Researcher: The target is an alphaproteobacterial histidine kinase, possibly just one domain: MATILIVEDEVFVLQAAEWAVEDMGHSPLMASDLTEALAHLSASGSIDALFVDIRLRALARGGYDVANQAIRIRPDLRVLYTSGTPLNTEMASLFVNGGQFLAKPYTPEDLGTSLGSLLETLGQ

The starting antibody Fv is: VH: QVQLVQSGAEVKKPGASVKVSCKASGYTFIVSFDNWMRQAPGQGLEWMGWIVTVTGYTTYADKFQGRVTFTLDTSISTAYMELSRLRSDDTAVYYCAREAFSGGDFLIDYWGQGTLVTVSS VL: DVVMTQSPLSLPVTLGQPASISCRSSQSLLFSEGGAYLHWYLQKPGQSPQLLIYLASNRASGVPDRFSGSGSGTDFTLKISRVEAEDVGVYYCMQDRQTTYTFGQGTKLEIK

In silico complex, binder last:
Amino acid sequence: MATILIVEDEVFVLQAAEWAVEDMGHSPLMASDLTEALAHLSASGSIDALFVDIRLRALARGGYDVANQAIRIRPDLRVLYTSGTPLNTEMASLFVNGGQFLAKPYTPEDLGTSLGSLLETLGQ
Amino acid sequence: QVQLVQSGAEVKKPGASVKVSCKASGYTFIVSFDNWMRQAPGQGLEWMGWIVTVTGYTTYADKFQGRVTFTLDTSISTAYMELSRLRSDDTAVYYCAREAFSGGDFLIDYWGQGTLVTVSS
Amino acid sequence: DVVMTQSPLSLPVTLGQPASISCRSSQSLLFSEGGAYLHWYLQKPGQSPQLLIYLASNRASGVPDRFSGSGSGTDFTLKISRVEAEDVGVYYCMQDRQTTYTFGQGTKLEIK
């Protein structure tokens, strides 16, 4: 069982991710922006992974900022990015060290595989 | 009004340790970092690392890993930097600087007055 | 680590004239369109550093509008439209993109 902080500003996407994380037997925490994410990150509970949408508002690549701030507060945090844009070298250059990627659209099975890889690879 | 007040100047011999304090007053934030920097005489600023004030997590610059330790005493709003196995090239002014989330951004906008540490035989 | 390179390292300027300081990073500091993890500090003689510009282009509270910052990705500029005597000191760019912060070497601004 792991605690997964999910950051996504689209309500239905956030709810679908929450359900998928719960169905895997993990504990979801939800945030729709950096301020809500910081509230979770500064609390006393453990957080094992961040699942963050690169595009959090129409204006910006907010998910990179969320991830960069999160690892400063919790250096051991593992990060999974998601985007409708296929992964390219420019995007990867903006990831935190060890950051992984899950393209949209994804199934709950895709998310489960990606989280499993993220948590097991670094934990060993 | 935010204030960071550091402990006074220190003179140390090579091989010793020094512990500098940094007392904060005048604000409360969701999360903040206590950053430590140093500046050797006539030289530029060098970042040493930070400690997250709410969680106590530390990050040290590679150069200082294994020699520096940051700690907190939250009951008196004070952060500490301890540097061990001092060498003459550790002679510098040491600054604490508070980084806080305010107005949607993290900013290092408050610095302590600096603490001169002199390492001489 | 991200290397920050400032130019020039010494900048003599005539009072009332413009000044420009360049800062280049070895890696992109971009986090959004128009936003970058790059900040400018001024250390006046005998003082602690003070924040001038944050996130490449935003003036810190109390900073006169003759100071402006600009830049993208890896190349950044601090400009002073009309240098005043109080502007003397050492200017540092600094990046805080992730878990390692680095400063440029500093640019010493002097009135000639």

Where do they meet?

Modeller: The structures and binding effects are all computed, not measured, and may be mistaken. H: and L: mark the heavy and light chains, numbered sequentially, and target residues have no prefix. H:Glu99 forms a salt bridge with Arg72, which H:Phe33, H:Trp50 and L:Tyr101 surround. The heavy chain also covers helical Leu34, Leu38 and Ile73, while the light chain meets Asp65, Asn68 and Leu94.

Researcher: The first trial is L:L30W + L:Y37R, in CDR-L1. L:Leu30 grazes Arg61 and Leu94, and L:Tyr37 hydrogen-bonds to Asp65 and Asn68. Claim: this variant binds better than the start. Agree or disagree?

Modeller: Disagree; predicted binding is far worse. No reliable pose emerges. Arginine may be unwelcome near the positive Arg61, but either swap could be responsible.

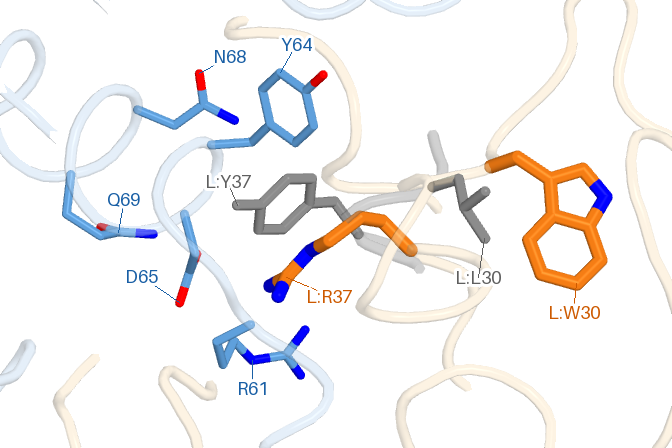
L:Y37R and L:L30W near Arg61, Asp65 and Asn68, with old side chains gray, new ones orange and target residues blue. Each close-up shows one of several predicted models, with close polar atoms joined by dashes; the text counts only contacts that most of the models share.

Researcher: L:L30M alone changes that lightly touching leucine. Would it lose grip?

Modeller: No, its predicted grip stays about the same. Methionine only brushes Leu94, so these similarly sized hydrophobic residues probably contribute little. The start remains the working design.

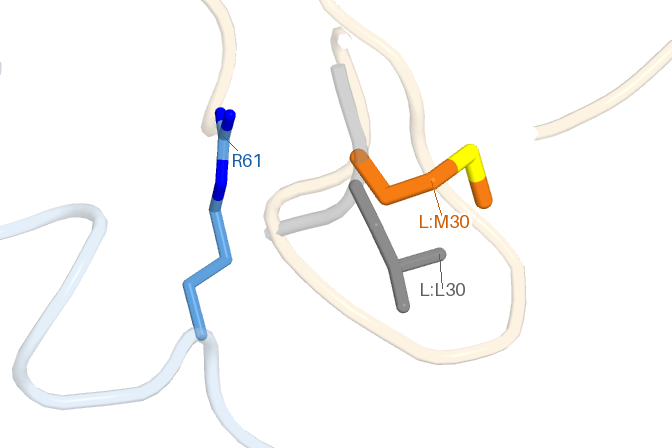
L:L30M beside Arg61.

Researcher: L:Y101Q replaces the CDR-L3 tyrosine that lies against Arg72 and hydrogen-bonds to it. Can it out-bind the working design?

Modeller: No, it is predicted to fall far short, with no dependable pose. Glutamine can still hydrogen-bond, which suggests that the missing ring matters more.

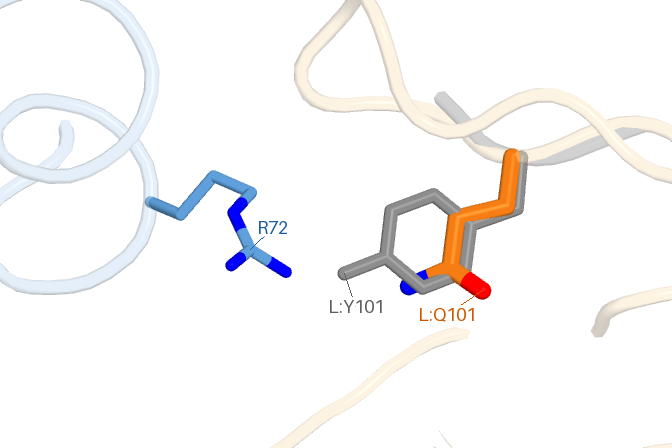
L:Y101Q beside Arg72, with the variant laid onto the earlier pose.

Researcher: Next is H:F33I + H:T55N + L:F31W. H:Phe33 contacts Arg72 and Ile73, H:Thr55 skims Leu41, Ser42 and Ile73, and L:Phe31 rests on Asp65. Before I order it, does it hurt binding?

Modeller: Yes, modelled binding suffers badly. The antibody cannot be placed with confidence. Losing a ring beside Arg72 is a plausible cause, though no swap is isolated.

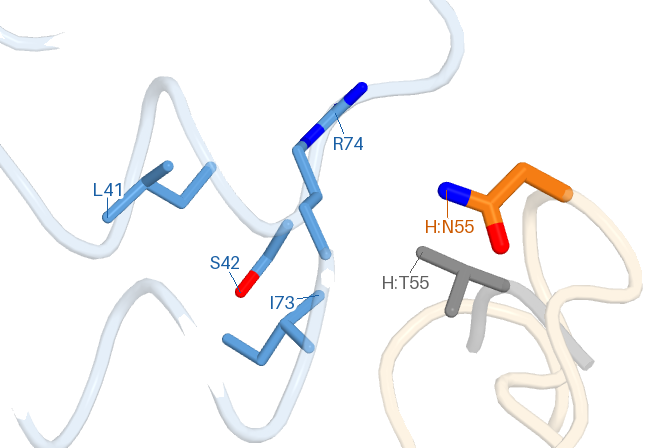
H:T55N with Leu41, Ser42, Ile73 and Arg74.

Researcher: L:Y37F + L:Y101F removes the hydroxyls from the tyrosines bonded to Asp65, Asn68 and Arg72. Does binding survive intact?

Modeller: Yes, and it is predicted to improve, making this the working design. L:Phe37 now lies against Arg61 and Leu94, while L:Phe101 hardly reaches Arg72. L:Phe31 gains Tyr64, and backbone hydrogen bonds link H:Phe106 with Arg61 and L:Arg97 with Asn68. Keeping the rings without their hydroxyls may let the antibody settle differently, though the credit belongs to the pair.

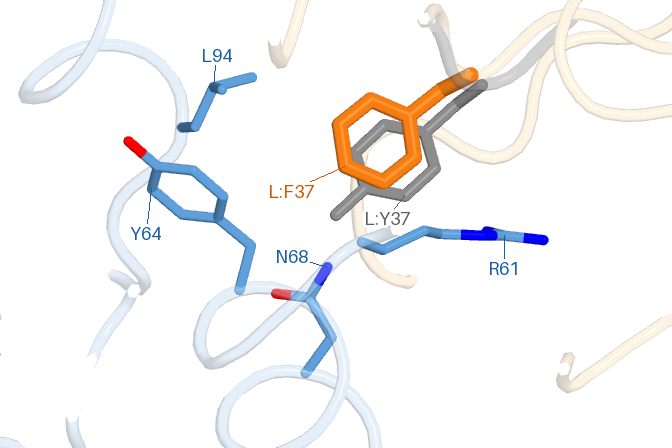
L:Y37F among Arg61, Tyr64, Asn68 and Leu94, with the old binder laid onto the new pose.

Researcher: H:D105E lengthens a CDR-H3 aspartate that salt-bridges Arg61 and sits near the like-charged Asp65. Claim: it beats the working design. Agree or disagree?

Modeller: Agree, computed binding is better, and the swap is kept. Glutamate retains the bridge and adds a hydrogen bond to the Ala60 backbone. Asp65 is still close, so the benefit probably comes from extra reach toward this loop.

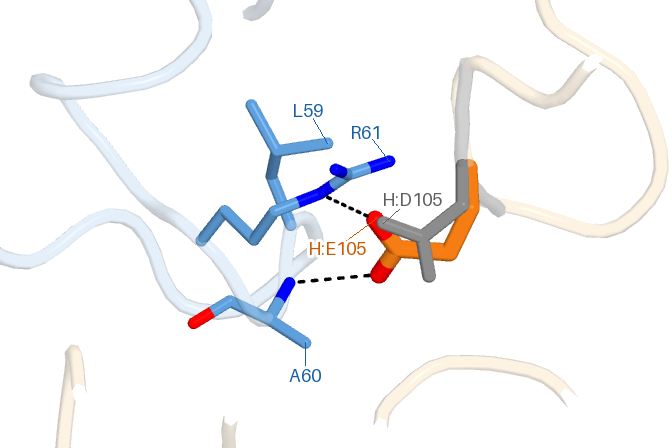
H:D105E with Leu59, Ala60 and Arg61.

Researcher: In H:V52N + H:A100G + H:D109A, the CDR-H2 valine grazes Arg72 and Ile73, and neither CDR-H3 residue has a lasting target contact. Would this variant lose grip?

Modeller: No, its grip is expected to tighten, and all three carry forward. H:Asn52 touches as lightly as valine, and the others stay off the target. H:Glu105 gains packing against Ala60, while H:Val54 loses its packing with Ser42, as does L:Phe37 with Leu94. These contacts don't clearly explain the gain; CDR-H3 may adopt its bound shape more easily.

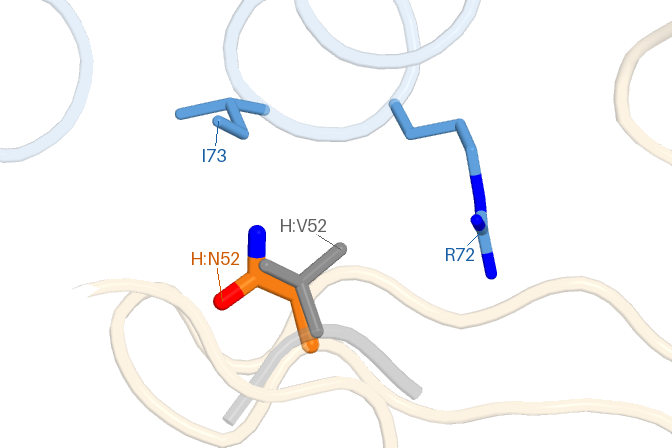
H:V52N beside Arg72 and Ile73.

Researcher: Take H:V54T + L:L30M + L:S32D. H:Val54 brushes Ser42, L:Leu30 brushes Leu94, and L:Ser32 has no stable partner on the target. Can this out-bind the working design?

Modeller: Yes, the prediction says it can, and it becomes the working design. H:Thr54 and L:Asp32 make no consistent contact, L:Met30 still skims Leu94, and L:Phe37 regains Leu94. The effect may be indirect and cannot be assigned to one swap.

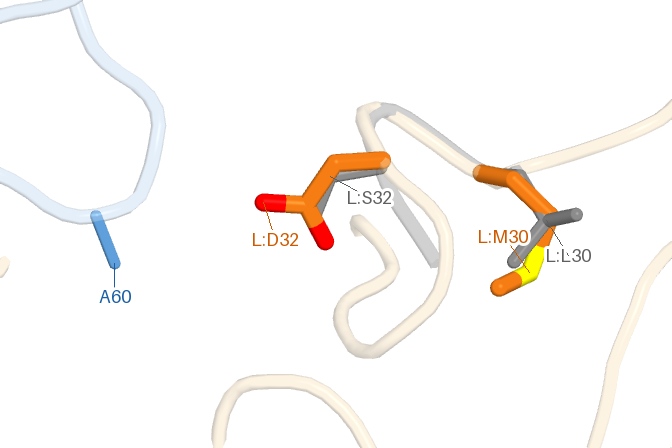
L:L30M and L:S32D near Ala60.

Researcher: Now H:I30V + H:Y57M + L:Q98A. H:Ile30 sits against Leu38 and Ala39, H:Tyr57 covers Pro75, and L:Gln98 hydrogen-bonds to the Leu94 and Phe95 backbone. Before it goes on the order sheet, does it hurt binding?

Modeller: No, it's predicted to be essentially neutral, and is not kept. H:Val30 holds the same partners and H:Met57 reaches both Pro75 and Arg72. L:Ala98 gives up those bonds and merely grazes Asn68, while L:Phe37 loses Leu94. Gains and losses may cancel.

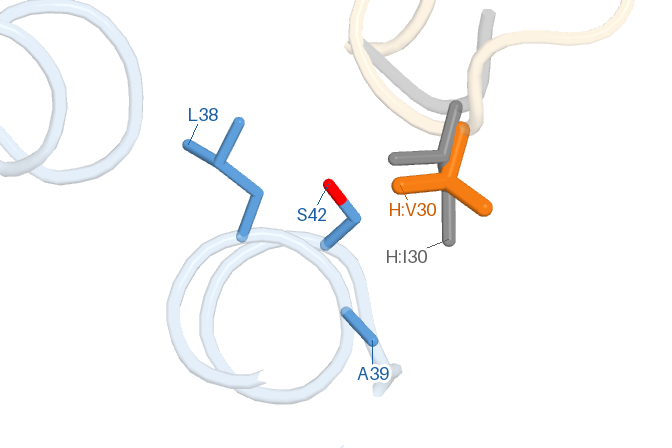
H:I30V with Leu38, Ala39 and Ser42.

Researcher: H:E99D + L:L55F shortens the acid paired with Arg72 and enlarges a CDR-L2 leucine lying against Arg61. Does binding survive intact?

Modeller: No, predicted binding weakens sharply. H:Asp99 still bridges Arg72, L:Phe55 contacts Ala60 and Arg61, and L:Arg97 gains a hydrogen bond to Ser93. However, H:Glu105 loses its Arg61 salt bridge and L:Thr99 loses Ile71. The ring may crowd Arg61, or the shorter acid may pull the interface out of register.

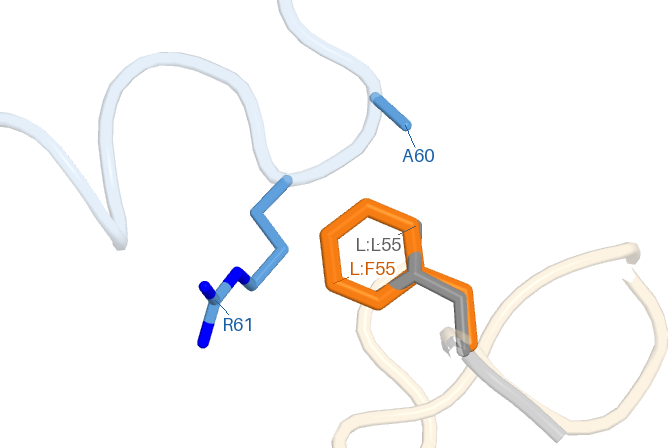
L:L55F beside Ala60 and Arg61.

Researcher: H:Y57L + H:F101V replaces the rings touching Pro75 and Leu34, respectively. Claim: this binds better than the working design. Agree or disagree?

Modeller: Disagree; it's computed to be about equal, so neither swap stays. H:Leu57 meets Arg72 and Pro75, H:Val101 no longer holds the target, and H:Phe29 picks up Leu38. The Leu34 contact seems dispensable, or at least replaceable.

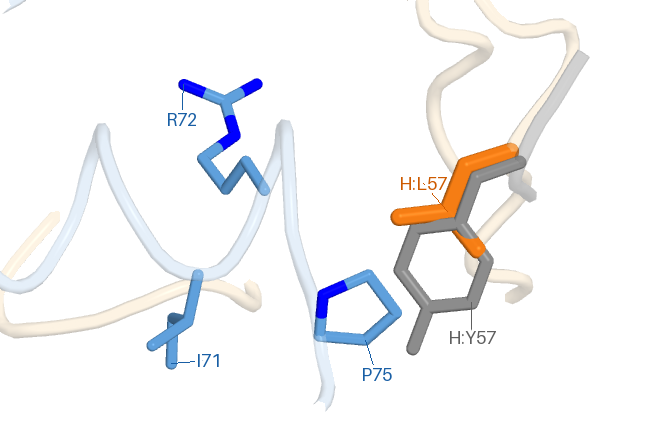
H:Y57L with Ile71, Arg72 and Pro75.

Researcher: Consider H:V31A + H:T55L + L:F31V. H:Val31 contacts Leu38 and Ile73, H:Thr55 grazes Ile73, and L:Phe31 spans Ala60, Arg61 and Tyr64. Would this variant lose grip?

Modeller: No, its modelled grip is much the same, and the working design stands. H:Ala31 loses Ile73 and L:Val31 loses Ala60, but H:Leu55 settles against Ile73 and Arg74. H:Phe33 gains Ile73, H:Thr54 gains Ser42, and L:His39 hydrogen-bonds to Arg61. These additions plausibly offset the smaller side chains.

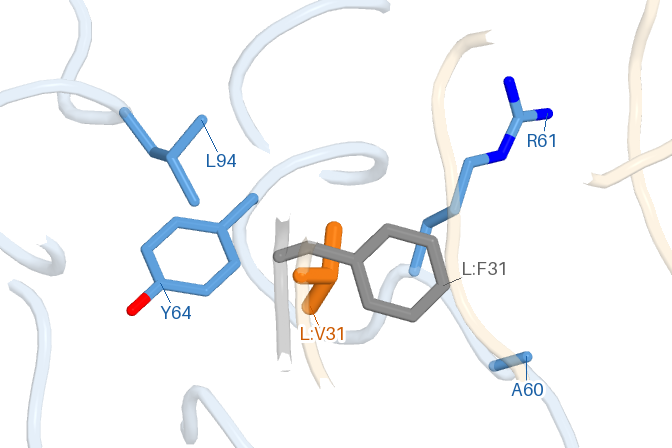
L:F31V with Ala60, Arg61, Tyr64 and Leu94.

Researcher: In H:L107M + L:F37I, the leucine just reaches Arg61, and the phenylalanine presses against Arg61 and Leu94. Can this out-bind the working design?

Modeller: No, it falls far short in the prediction, leaving no trustworthy pose. Branched isoleucine probably cannot replace a flat ring against Arg61, though the methionine may share the blame.

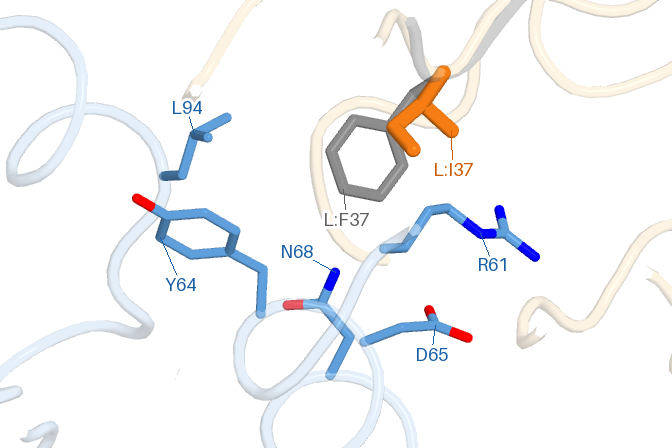
L:F37I near Arg61, Tyr64 and Leu94, with the variant laid onto the earlier pose.

Researcher: H:Y57I changes only the CDR-H2 tyrosine on Pro75. Before I order it, does it hurt binding?

Modeller: No, the expected effect is essentially neutral, and it is not adopted. Isoleucine still covers Pro75. As with methionine and leucine, a sizeable hydrophobic side chain appears sufficient.

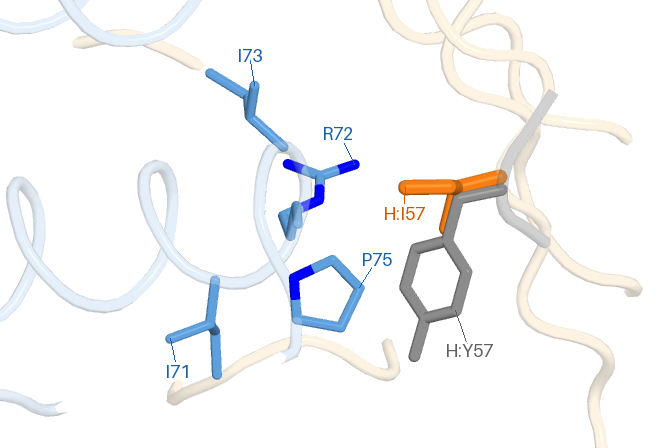
H:Y57I with Ile71, Arg72, Ile73 and Pro75.

Researcher: Which design is best overall?

Modeller: The one carrying H:V52N + H:V54T + H:A100G + H:D105E + H:D109A + L:L30M + L:S32D + L:Y37F + L:Y101F. It is predicted to bind far better than the start, with a confidently modelled interface. Its sequence is: VH: QVQLVQSGAEVKKPGASVKVSCKASGYTFIVSFDNWMRQAPGQGLEWMGWINTTTGYTTYADKFQGRVTFTLDTSISTAYMELSRLRSDDTAVYYCAREGFSGGEFLIAYWGQGTLVTVSS VL: DVVMTQSPLSLPVTLGQPASISCRSSQSLMFDEGGAFLHWYLQKPGQSPQLLIYLASNRASGVPDRFSGSGSGTDFTLKISRVEAEDVGVYYCMQDRQTTFTFGQGTKLEIK

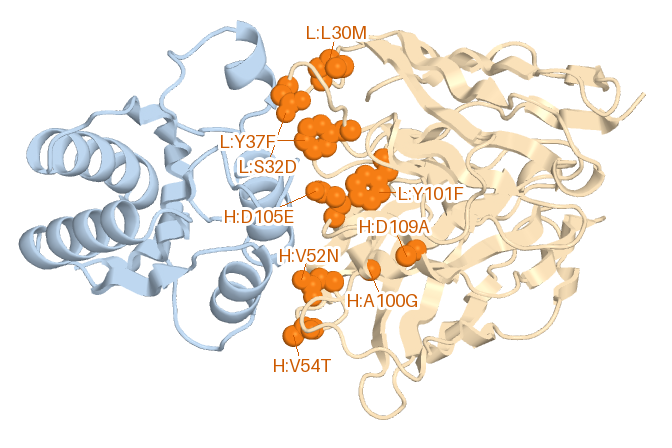
The final complex, with the target pale blue, the binder pale orange and the changed side chains as orange spheres.

Researcher: What does this target want from a binder?

Modeller: The predictions favor surrounding Arg61 and Arg72 with acids to pair with their charge and rings to lie against them. Arg72 takes H:Glu99, H:Phe33 and H:Trp50. Arg61 takes H:Glu105, preferred over aspartate, along with L:Asp96, L:Phe31, L:Phe37 and L:Leu55. Around them, hydrophobic CDR-H1 residues cover Leu38, and CDR-L3 hydrogen-bonds to the backbone from Ser93 to Phe95.

They favor phenylalanine at L:37 and L:101 together, and tolerate varied hydrophobic residues at H:57 and, in the combinations tried, smaller ones at H:30, H:31, H:101 and L:31. They argue against glutamine at L:101. Less certainly, since the swaps come in groups, they disfavor losing the ring at L:37 or H:33, shortening H:Glu99 or enlarging L:Leu55.